# Edits to a nanobody against a Roseateles DUF2917 domain-containing protein

Target sequence: MDSTITRTEITALPGSQRQQLELPASAASQLLKLRPGQRLLVQVSQGCLWLTRDGHLDDIFLPRGAQLQLQQAGNYRLGAFGPADAAVITSAL

Starting nanobody (VHH) sequence: QVQLQESGGGLVQAGGSLRLSCAVSGITVSDYFMYWYRQAPGKQRELVAIIAAGGSTYYADSAKGRFTISRDNTKNTVYLQMDNLKPEDTAVYYCNAFRGDDNYWGQGTQVTVSS

Here is the predicted structure of the unmutated complex.
Amino acid sequence: MDSTITRTEITALPGSQRQQLELPASAASQLLKLRPGQRLLVQVSQGCLWLTRDGHLDDIFLPRGAQLQLQQAGNYRLGAFGPADAAVITSAL
Amino acid sequence: QVQLQESGGGLVQAGGSLRLSCAVSGITVSDYFMYWYRQAPGKQRELVAIIAAGGSTYYADSAKGRFTISRDNTKNTVYLQMDNLKPEDTAVYYCNAFRGDDNYWGQGTQVTVSS
């Protein structure tokens, strides 16, 4: 099963706007674009997150309860690591 | 001062087993997400296994079914049991502790698997 997760761009809202993203293990990764000057907190609420940034070689793996602040502009791809579905909460900073 | 010290590496024949240890001081391992990574010469560092603060485990495809991450909270130590080793597993193995802004690495231990 391949549930298409249509994600493209984080809506830049003032303050601590939160969005929940579901990352099924069977689905393609979801694209998250971060513009210059934007900062985003990513918190893993379920499963394990596999996060990459286009043009960079190092993958980031974050299990449930972990968080990471994104501050470098670019295209990030978020997916589930392993057989379990993942979910994350993103918050504009 | 936080210190992560890996040990247990060495030379082993293909099909053999090793247990790596990561002795930790300065933090409590059960408060952190603990990782094993490895890096072969000329290759990117790659994830091997994770044990989350709550005890859940995650494995890279290359490790599933052969490697087991565990921890002993009384010794403040994380382990990687590696079974059915293959020449492709030859690498320096690194322990990593992560939580929020905290990201600590060990110095690594060499594992060499001969055919």
């Amino acid at each position: 099963m391949d549930s298409t997760i249509t994600r493209t761009e984080i809506t830049a809202l003032p303050g601590s706007q939160r969005q929940q993203l579901e990352l099924p293990a069977s689905a393609a990764s979801q694209l998250l674009k971060l513009r210059p000057g934007q900062r985003l907190l990513v918190q893993v609420s379920q499963g394990c997150l596999w996060l990459t940034r286009d043009g960079h070689l190092d993958d980031i793996f974050l299990p449930r309860g972990a968080q990471l602040q994104l501050q470098q502009a670019g295209n990030y791809r978020l997916g589930a690591f392993g057989p379990a579905d993942a979910a994350v909460i993103t918050s504009a900073l | 001062q936080v210190q992560l010290q890996e040990s247990g590496g060495g030379l082993v024949q293909a099909g053999g087993s090793l247990r790596l240890s990561c002795a930790v001081s300065g933090i409590t391992v059960s408060d952190y997400f603990m990782y094993w990574y490895r890096q072969a010469p000329g290759k990117q560092r790659e994830l091997v296994a994770i044990i989350a603060a709550g005890g859940s485990t995650y494995y890279a495809d290359s490790a599933k079914g052969r490697f087991t991450i565990s921890r002993d909270n009384t010794k403040n130590t994380v382990y990687l049991q590696m079974d059915n080793l293959k020449p492709e597993d030859t690498a320096v193995y690194y322990c990593n502790a992560f939580r929020g802004d905290d990201n600590y690495w060990g110095q690594g231990t060499q594992v060499t698997v001969s055919s």

The site comprised the target's F61–A66 stretch and nearby G47, C48, L57 and F81. Binder CDR1 and CDR2 residues gathered around target P63, while binder Y35 and Q44 hydrogen-bonded to the backbones of target F61 and L57, respectively. Numbering is sequential along each chain, not an antibody scheme.

All structures and binding outcomes were computed, not measured. Each step edited the template, meaning the best design so far, and was compared with it.

## Step 1: A52L

Binder A52, in CDR2, packed against target P63. Predicted binding under A52L was impaired. The variant could not be placed reliably on the target, suggesting little room for leucine beside the proline.

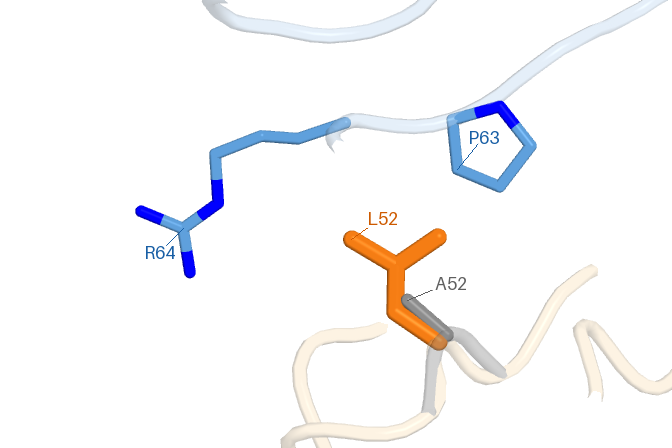
A52L overlaid on the template's pose near target P63 and R64, with the old side chain gray, the new one orange and target residues blue. Throughout, dashed lines are the polar contacts of just the one model drawn; the text goes by what most predictions agree on, which may be fewer bonds.

## Step 2: G54D

G54, in CDR2, had no steady contact with the target. Under G54D, predicted affinity moved sharply upward. The aspartate formed a salt bridge with target R64, probably adding charge pairing at the edge of the hydrophobic patch. This variant became the template.

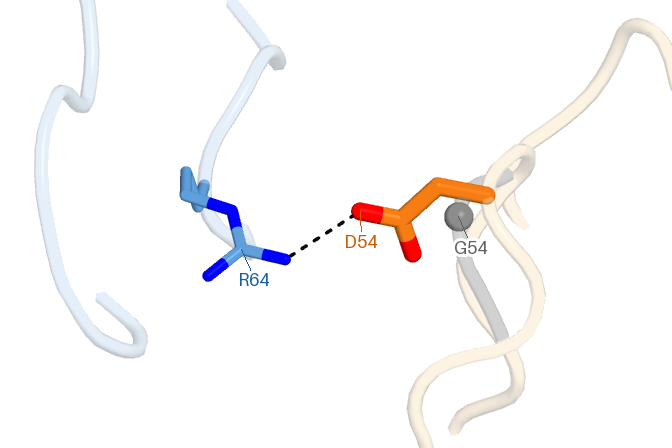
G54D with target R64.

## Step 3: F33R and Y59W

F33, in CDR1, lay against target P63, G65 and A66; Y59, in CDR2, grazed target F81. The variant was predicted to be strongly destabilizing for binding. No convincing complex emerged. A charged side chain may suit the small, uncharged residues beneath F33 poorly, but tryptophan could also have contributed.

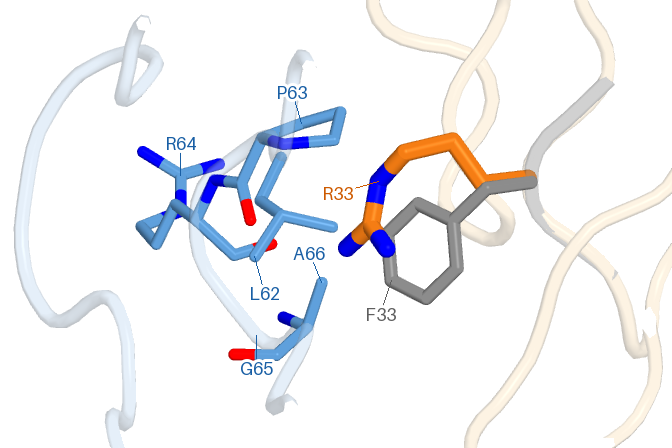
F33R overlaid on the template's pose, with target L62–A66.

## Step 4: I50V and S56D

In CDR2, I50 packed on target P63 and S56 brushed target R64. Predicted binding under these edits was greatly impaired. V50 still touched P63, D56 formed a salt bridge with R64, and binder Y58 gained contact with target G47. These contacts did not explain the loss, although the smaller valine may have packed less snugly.

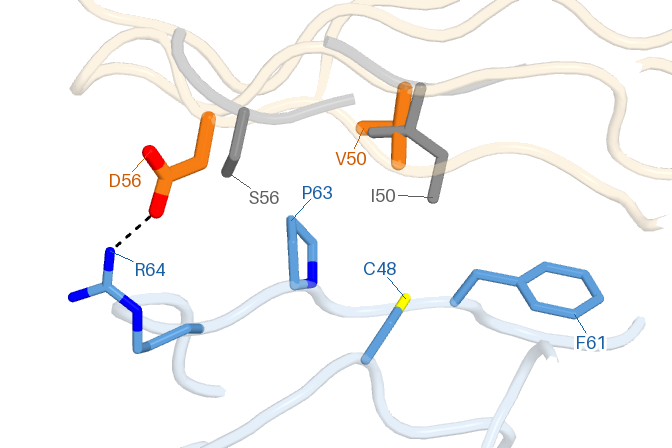
I50V and S56D with target C48, F61, P63 and R64.

## Step 5: Y58E

Y58, in CDR2, rested on target C48 and P63. Under Y58E, modelled affinity fell steeply. The glutamate made no lasting contact, even with target R64 nearby. This position apparently needed the ring's broad packing surface more than a negative charge.

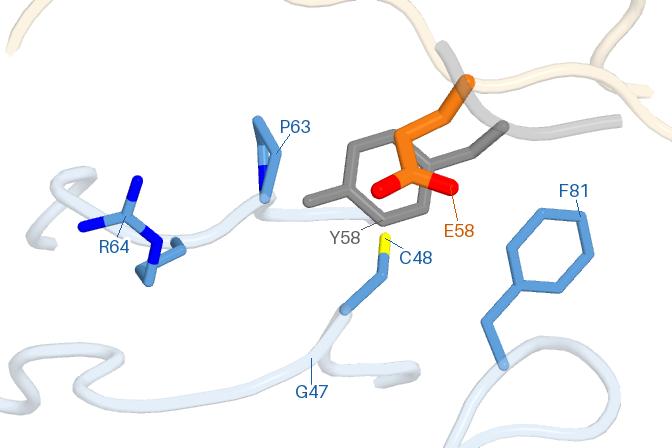
Y58E with target G47, C48, P63, R64 and F81.

## Step 6: F33M and Y35F

F33 covered target P63, G65 and A66, while Y35, also in CDR1, packed on target F61 and hydrogen-bonded to its backbone. The pair was computed to destabilize binding severely. The binder's placement became uncertain. Methionine lacks a flat ring and phenylalanine lacks tyrosine's hydroxyl; either loss could have mattered.

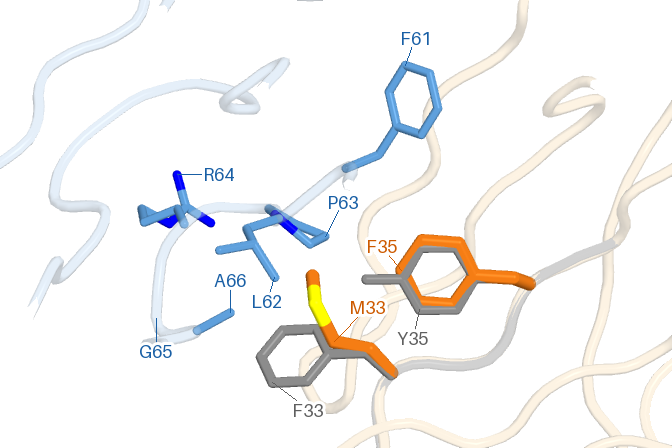
F33M and Y35F overlaid on the template's pose, with target F61–A66.

## Step 7: F33A and A52L

Binder F33 and A52 both touched target P63, with F33 extending over G65 and A66. Binding under these edits was predicted to be much weaker. No dependable pose was found. Leucine, already unfavorable alone, evidently did not make up for the missing ring.

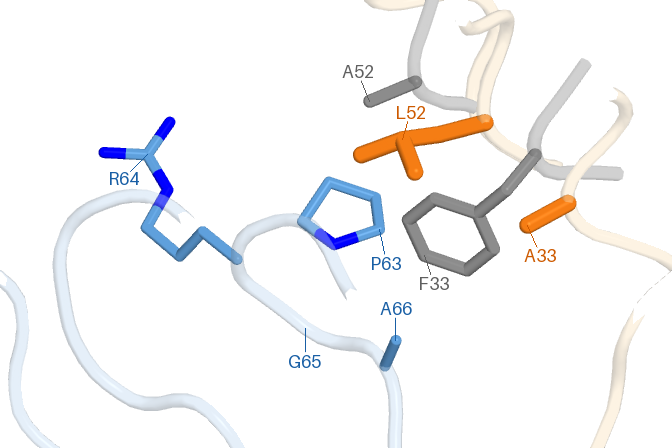
F33A and A52L with target P63–A66.

## Step 8: T28S and S56T

T28, in CDR1, made no steady target contact, and S56 only skimmed target R64. Under these edits, predicted affinity barely moved. Neither new residue engaged the target consistently, as might be expected for conservative exchanges at the periphery. The template was kept.

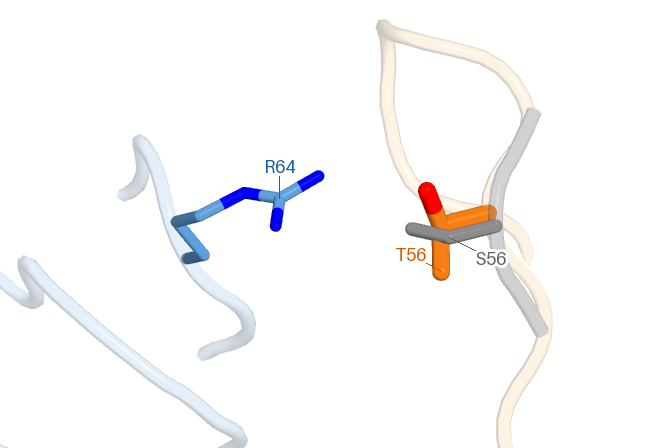
S56T with target R64.

## Step 9: A52L and Y58W

A52 contacted target P63, and Y58 contacted both C48 and P63. The variant was predicted to be highly destabilizing for binding. Its pose was unresolved. Enlarging both residues may have crowded the proline, though the effect of tryptophan alone remained unknown.

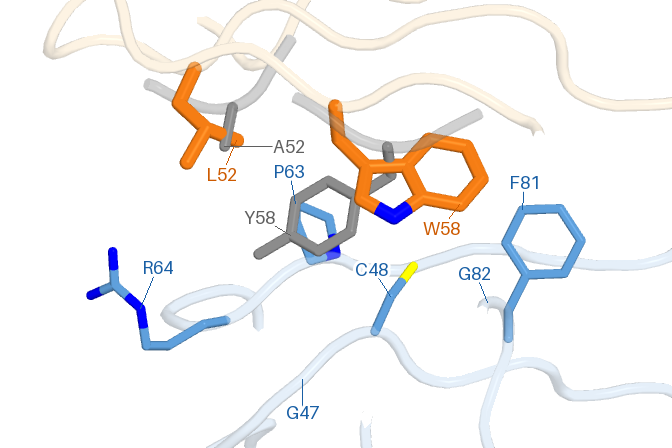
A52L and Y58W with target G47, C48, P63, R64 and F81.

## Step 10: S56E and G100F

S56 lightly touched target R64, while G100, in CDR3, had no stable contact. Predicted binding under these edits was improved. E56 formed a salt bridge with R64, and F100 packed against target L41, Q67, L68 and Q69. Either the charge pair or the newly covered surface could have supplied the gain, although a similar bridge had accompanied a loss in step 4. Both edits entered the template.

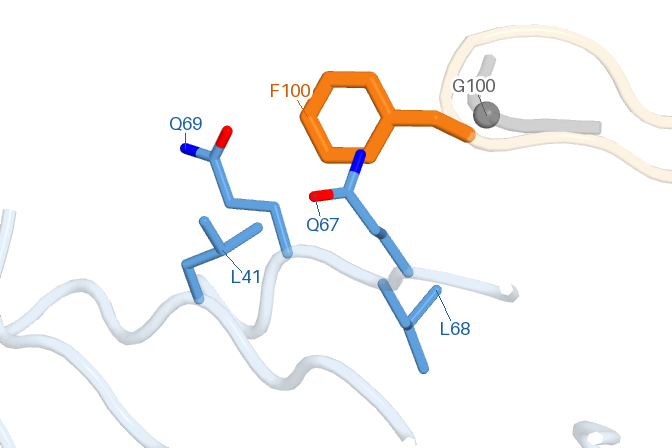
G100F with target L41, Q67, L68 and Q69.

## Step 11: F33I and Y35F

F33 spanned target P63, G65 and A66, and Y35 held target F61 through packing and a backbone hydrogen bond. Under these edits, computed affinity dropped sharply. I33 retained P63 and A66 but lost G65; F35 kept its packing but lost the hydrogen bond. Hydrophobicity alone thus seemed insufficient at one or both positions.

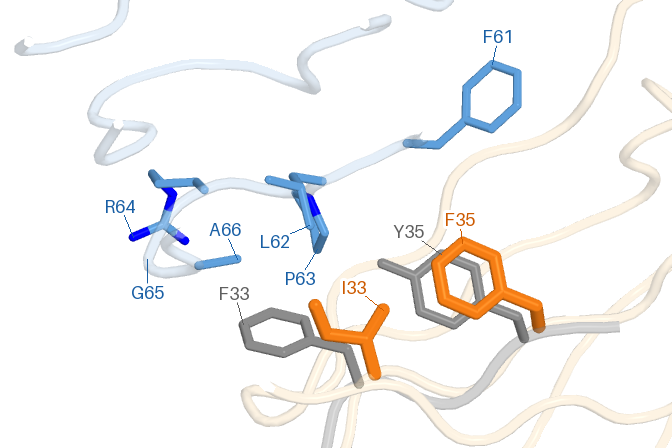
F33I and Y35F with target F61–A66.

## Step 12: F33K

The ring of F33 sat over target P63, G65 and A66. The edit was predicted to be strongly destabilizing for binding. No reliable binding mode remained. This step isolated position 33, and suggested that a flexible, positively charged chain could not replace a flat ring on a surface adjoining target R64.

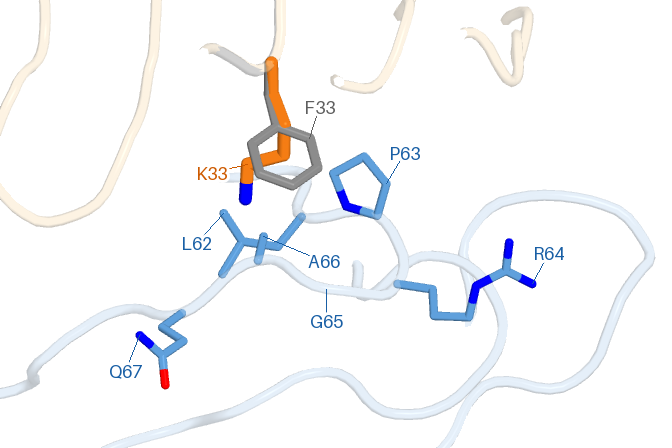
F33K overlaid on the template's pose, with target L62–Q67.

## Step 13: A52V

The methyl group of A52 touched target P63. Modelled binding under A52V was impaired. Valine kept that contact and binder Y58 gained one with target G47, so no lost contact explained the decline. Together with A52L, the result pointed to a preference for a small side chain here.

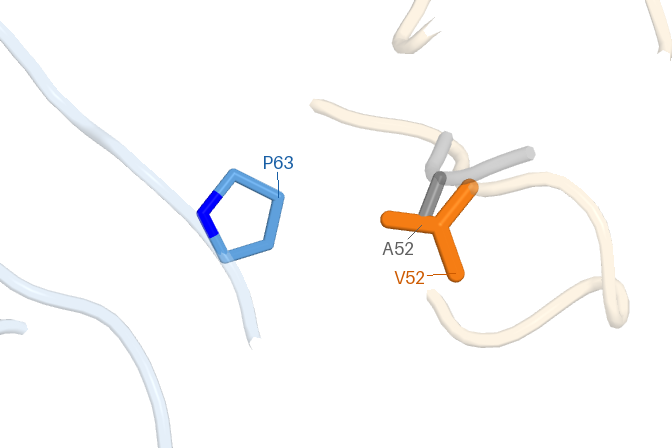
A52V with target P63.

## Step 14: F33M and Y58R

Both rings packed on target P63, with F33 also reaching G65 and A66, and Y58 reaching C48. Under these edits, predicted affinity moved far downward. The complex could not be modelled with confidence. Losing aromatic packing around the proline was a plausible cause, and R58 may also have been repelled by target R64.

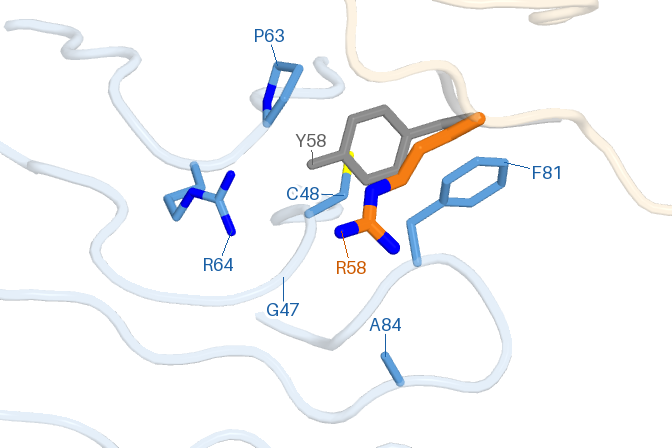
Y58R overlaid on the template's pose, with target G47, C48, P63, R64 and F81.

## Step 15: F33V and A52R

F33 lay across target P63, G65 and A66, with A52 also against P63. The combination was computed to be very destabilizing for binding. It yielded no trustworthy pose. Valine offered less packing surface and arginine brought bulk and charge to an apparently tight position, but their effects could not be separated.

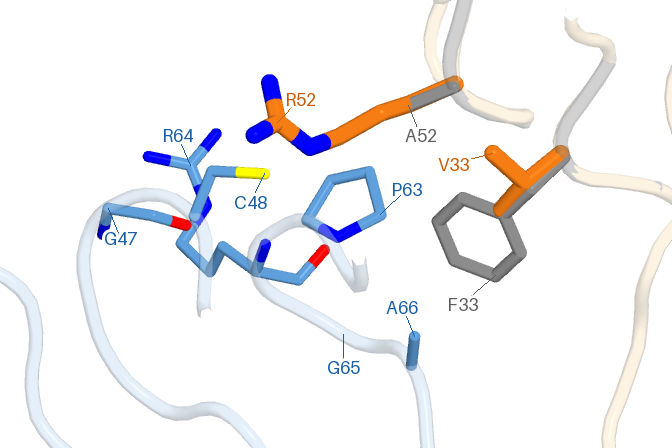
F33V and A52R overlaid on the template's pose, with target G47, C48 and P63–A66.

## Step 16: Y35F and F98S

Y35 packed on target F61 and bonded to its backbone; F98, in CDR3, packed on target L62 and L68. Predicted binding under these edits was severely impaired. The binder had no well-defined placement. Removing a hydrogen-bonding hydroxyl and a hydrophobic ring together probably weakened its hold on the F61–L62 strand.

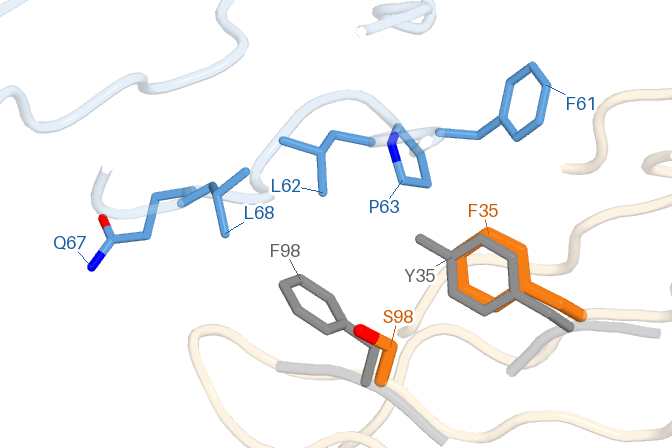
Y35F and F98S with target F61, L62, P63, Q67 and L68.

## Step 17: Y59P and F98Y

Y59 made glancing contact with target F81, and F98 leaned on target L62 and L68. Under these edits, predicted affinity moved upward. P59 still only grazed F81. Y98 kept L62, no longer packed on L68, and hydrogen-bonded to the backbone of target Q67. That bond was a plausible source of the gain, although proline might also have stiffened the binder. Both edits joined the template.

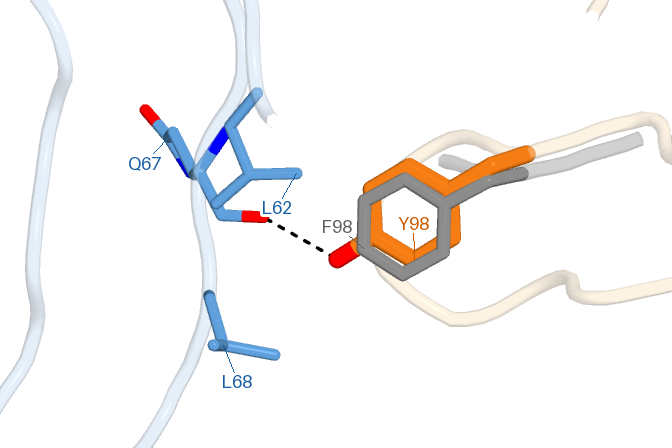
F98Y with target L62, Q67 and L68.

## Step 18: D31R and F33A

D31, in CDR1, had no persistent target contact, whereas F33 covered target P63, G65 and A66. The variant was predicted to be destabilizing for binding. R31 found no steady partner and A33 retained only P63. Binder I50, A52 and E56 gained packing on target F81, P63 and R64, respectively, while binder Y37 lost target F61 and binder Q44 lost target L57. Removing the ring may have let the binder shift, and the template was retained.

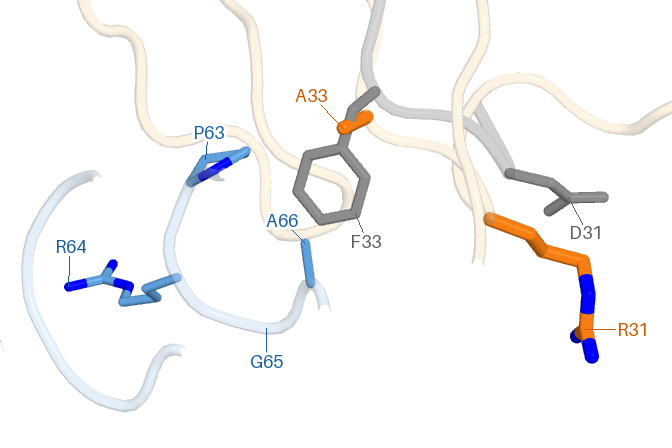
D31R and F33A with target P63–A66.

## Final design

The best design came from step 17 and carried G54D, S56E, Y59P, F98Y and G100F. It had a confidently modelled interface and was predicted to bind far better than the starting nanobody.

Final sequence: QVQLQESGGGLVQAGGSLRLSCAVSGITVSDYFMYWYRQAPGKQRELVAIIAADGETYPADSAKGRFTISRDNTKNTVYLQMDNLKPEDTAVYYCNAYRFDDNYWGQGTQVTVSS

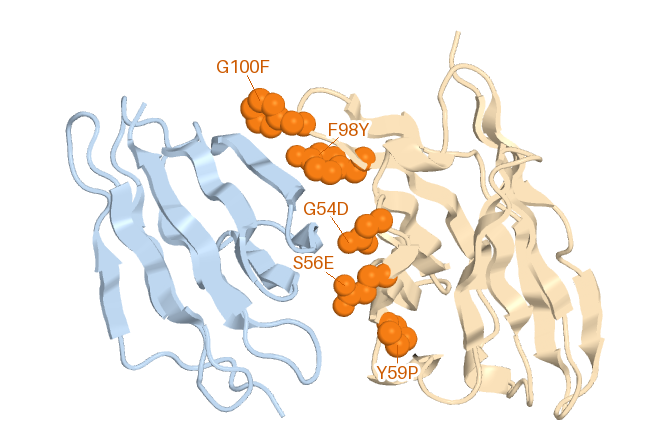
The final complex, with the target pale blue, the binder pale orange and side chains differing from the start as orange spheres.

## What the target wants from a binder

The predictions favored close, uncharged packing around target P63: phenylalanine at binder position 33, tyrosine at 58 and a small alanine at 52. They also favored keeping binder I50 on P63 and Y35 on target F61, although neither was edited alone. The binder's framework completed this face, with Y37 and L47 on target F61, Q44 on target L57 and R45 paired with target D58.

Around that core, the predictions favored acidic residues facing target R64, most clearly aspartate at binder position 54. Glutamate at 56 and aromatic CDR3 residues, Y98 at target L62 and Q67 and F100 over target L41 and Q67–Q69, were supported only in paired edits, as was P59.

The predictions argued against replacing the rings at 33 or 58, especially with charged residues, and against enlarging 52. Every variant lacking the Y35 hydroxyl also fared much worse in the modelling, and a new salt bridge did not by itself guarantee a predicted gain.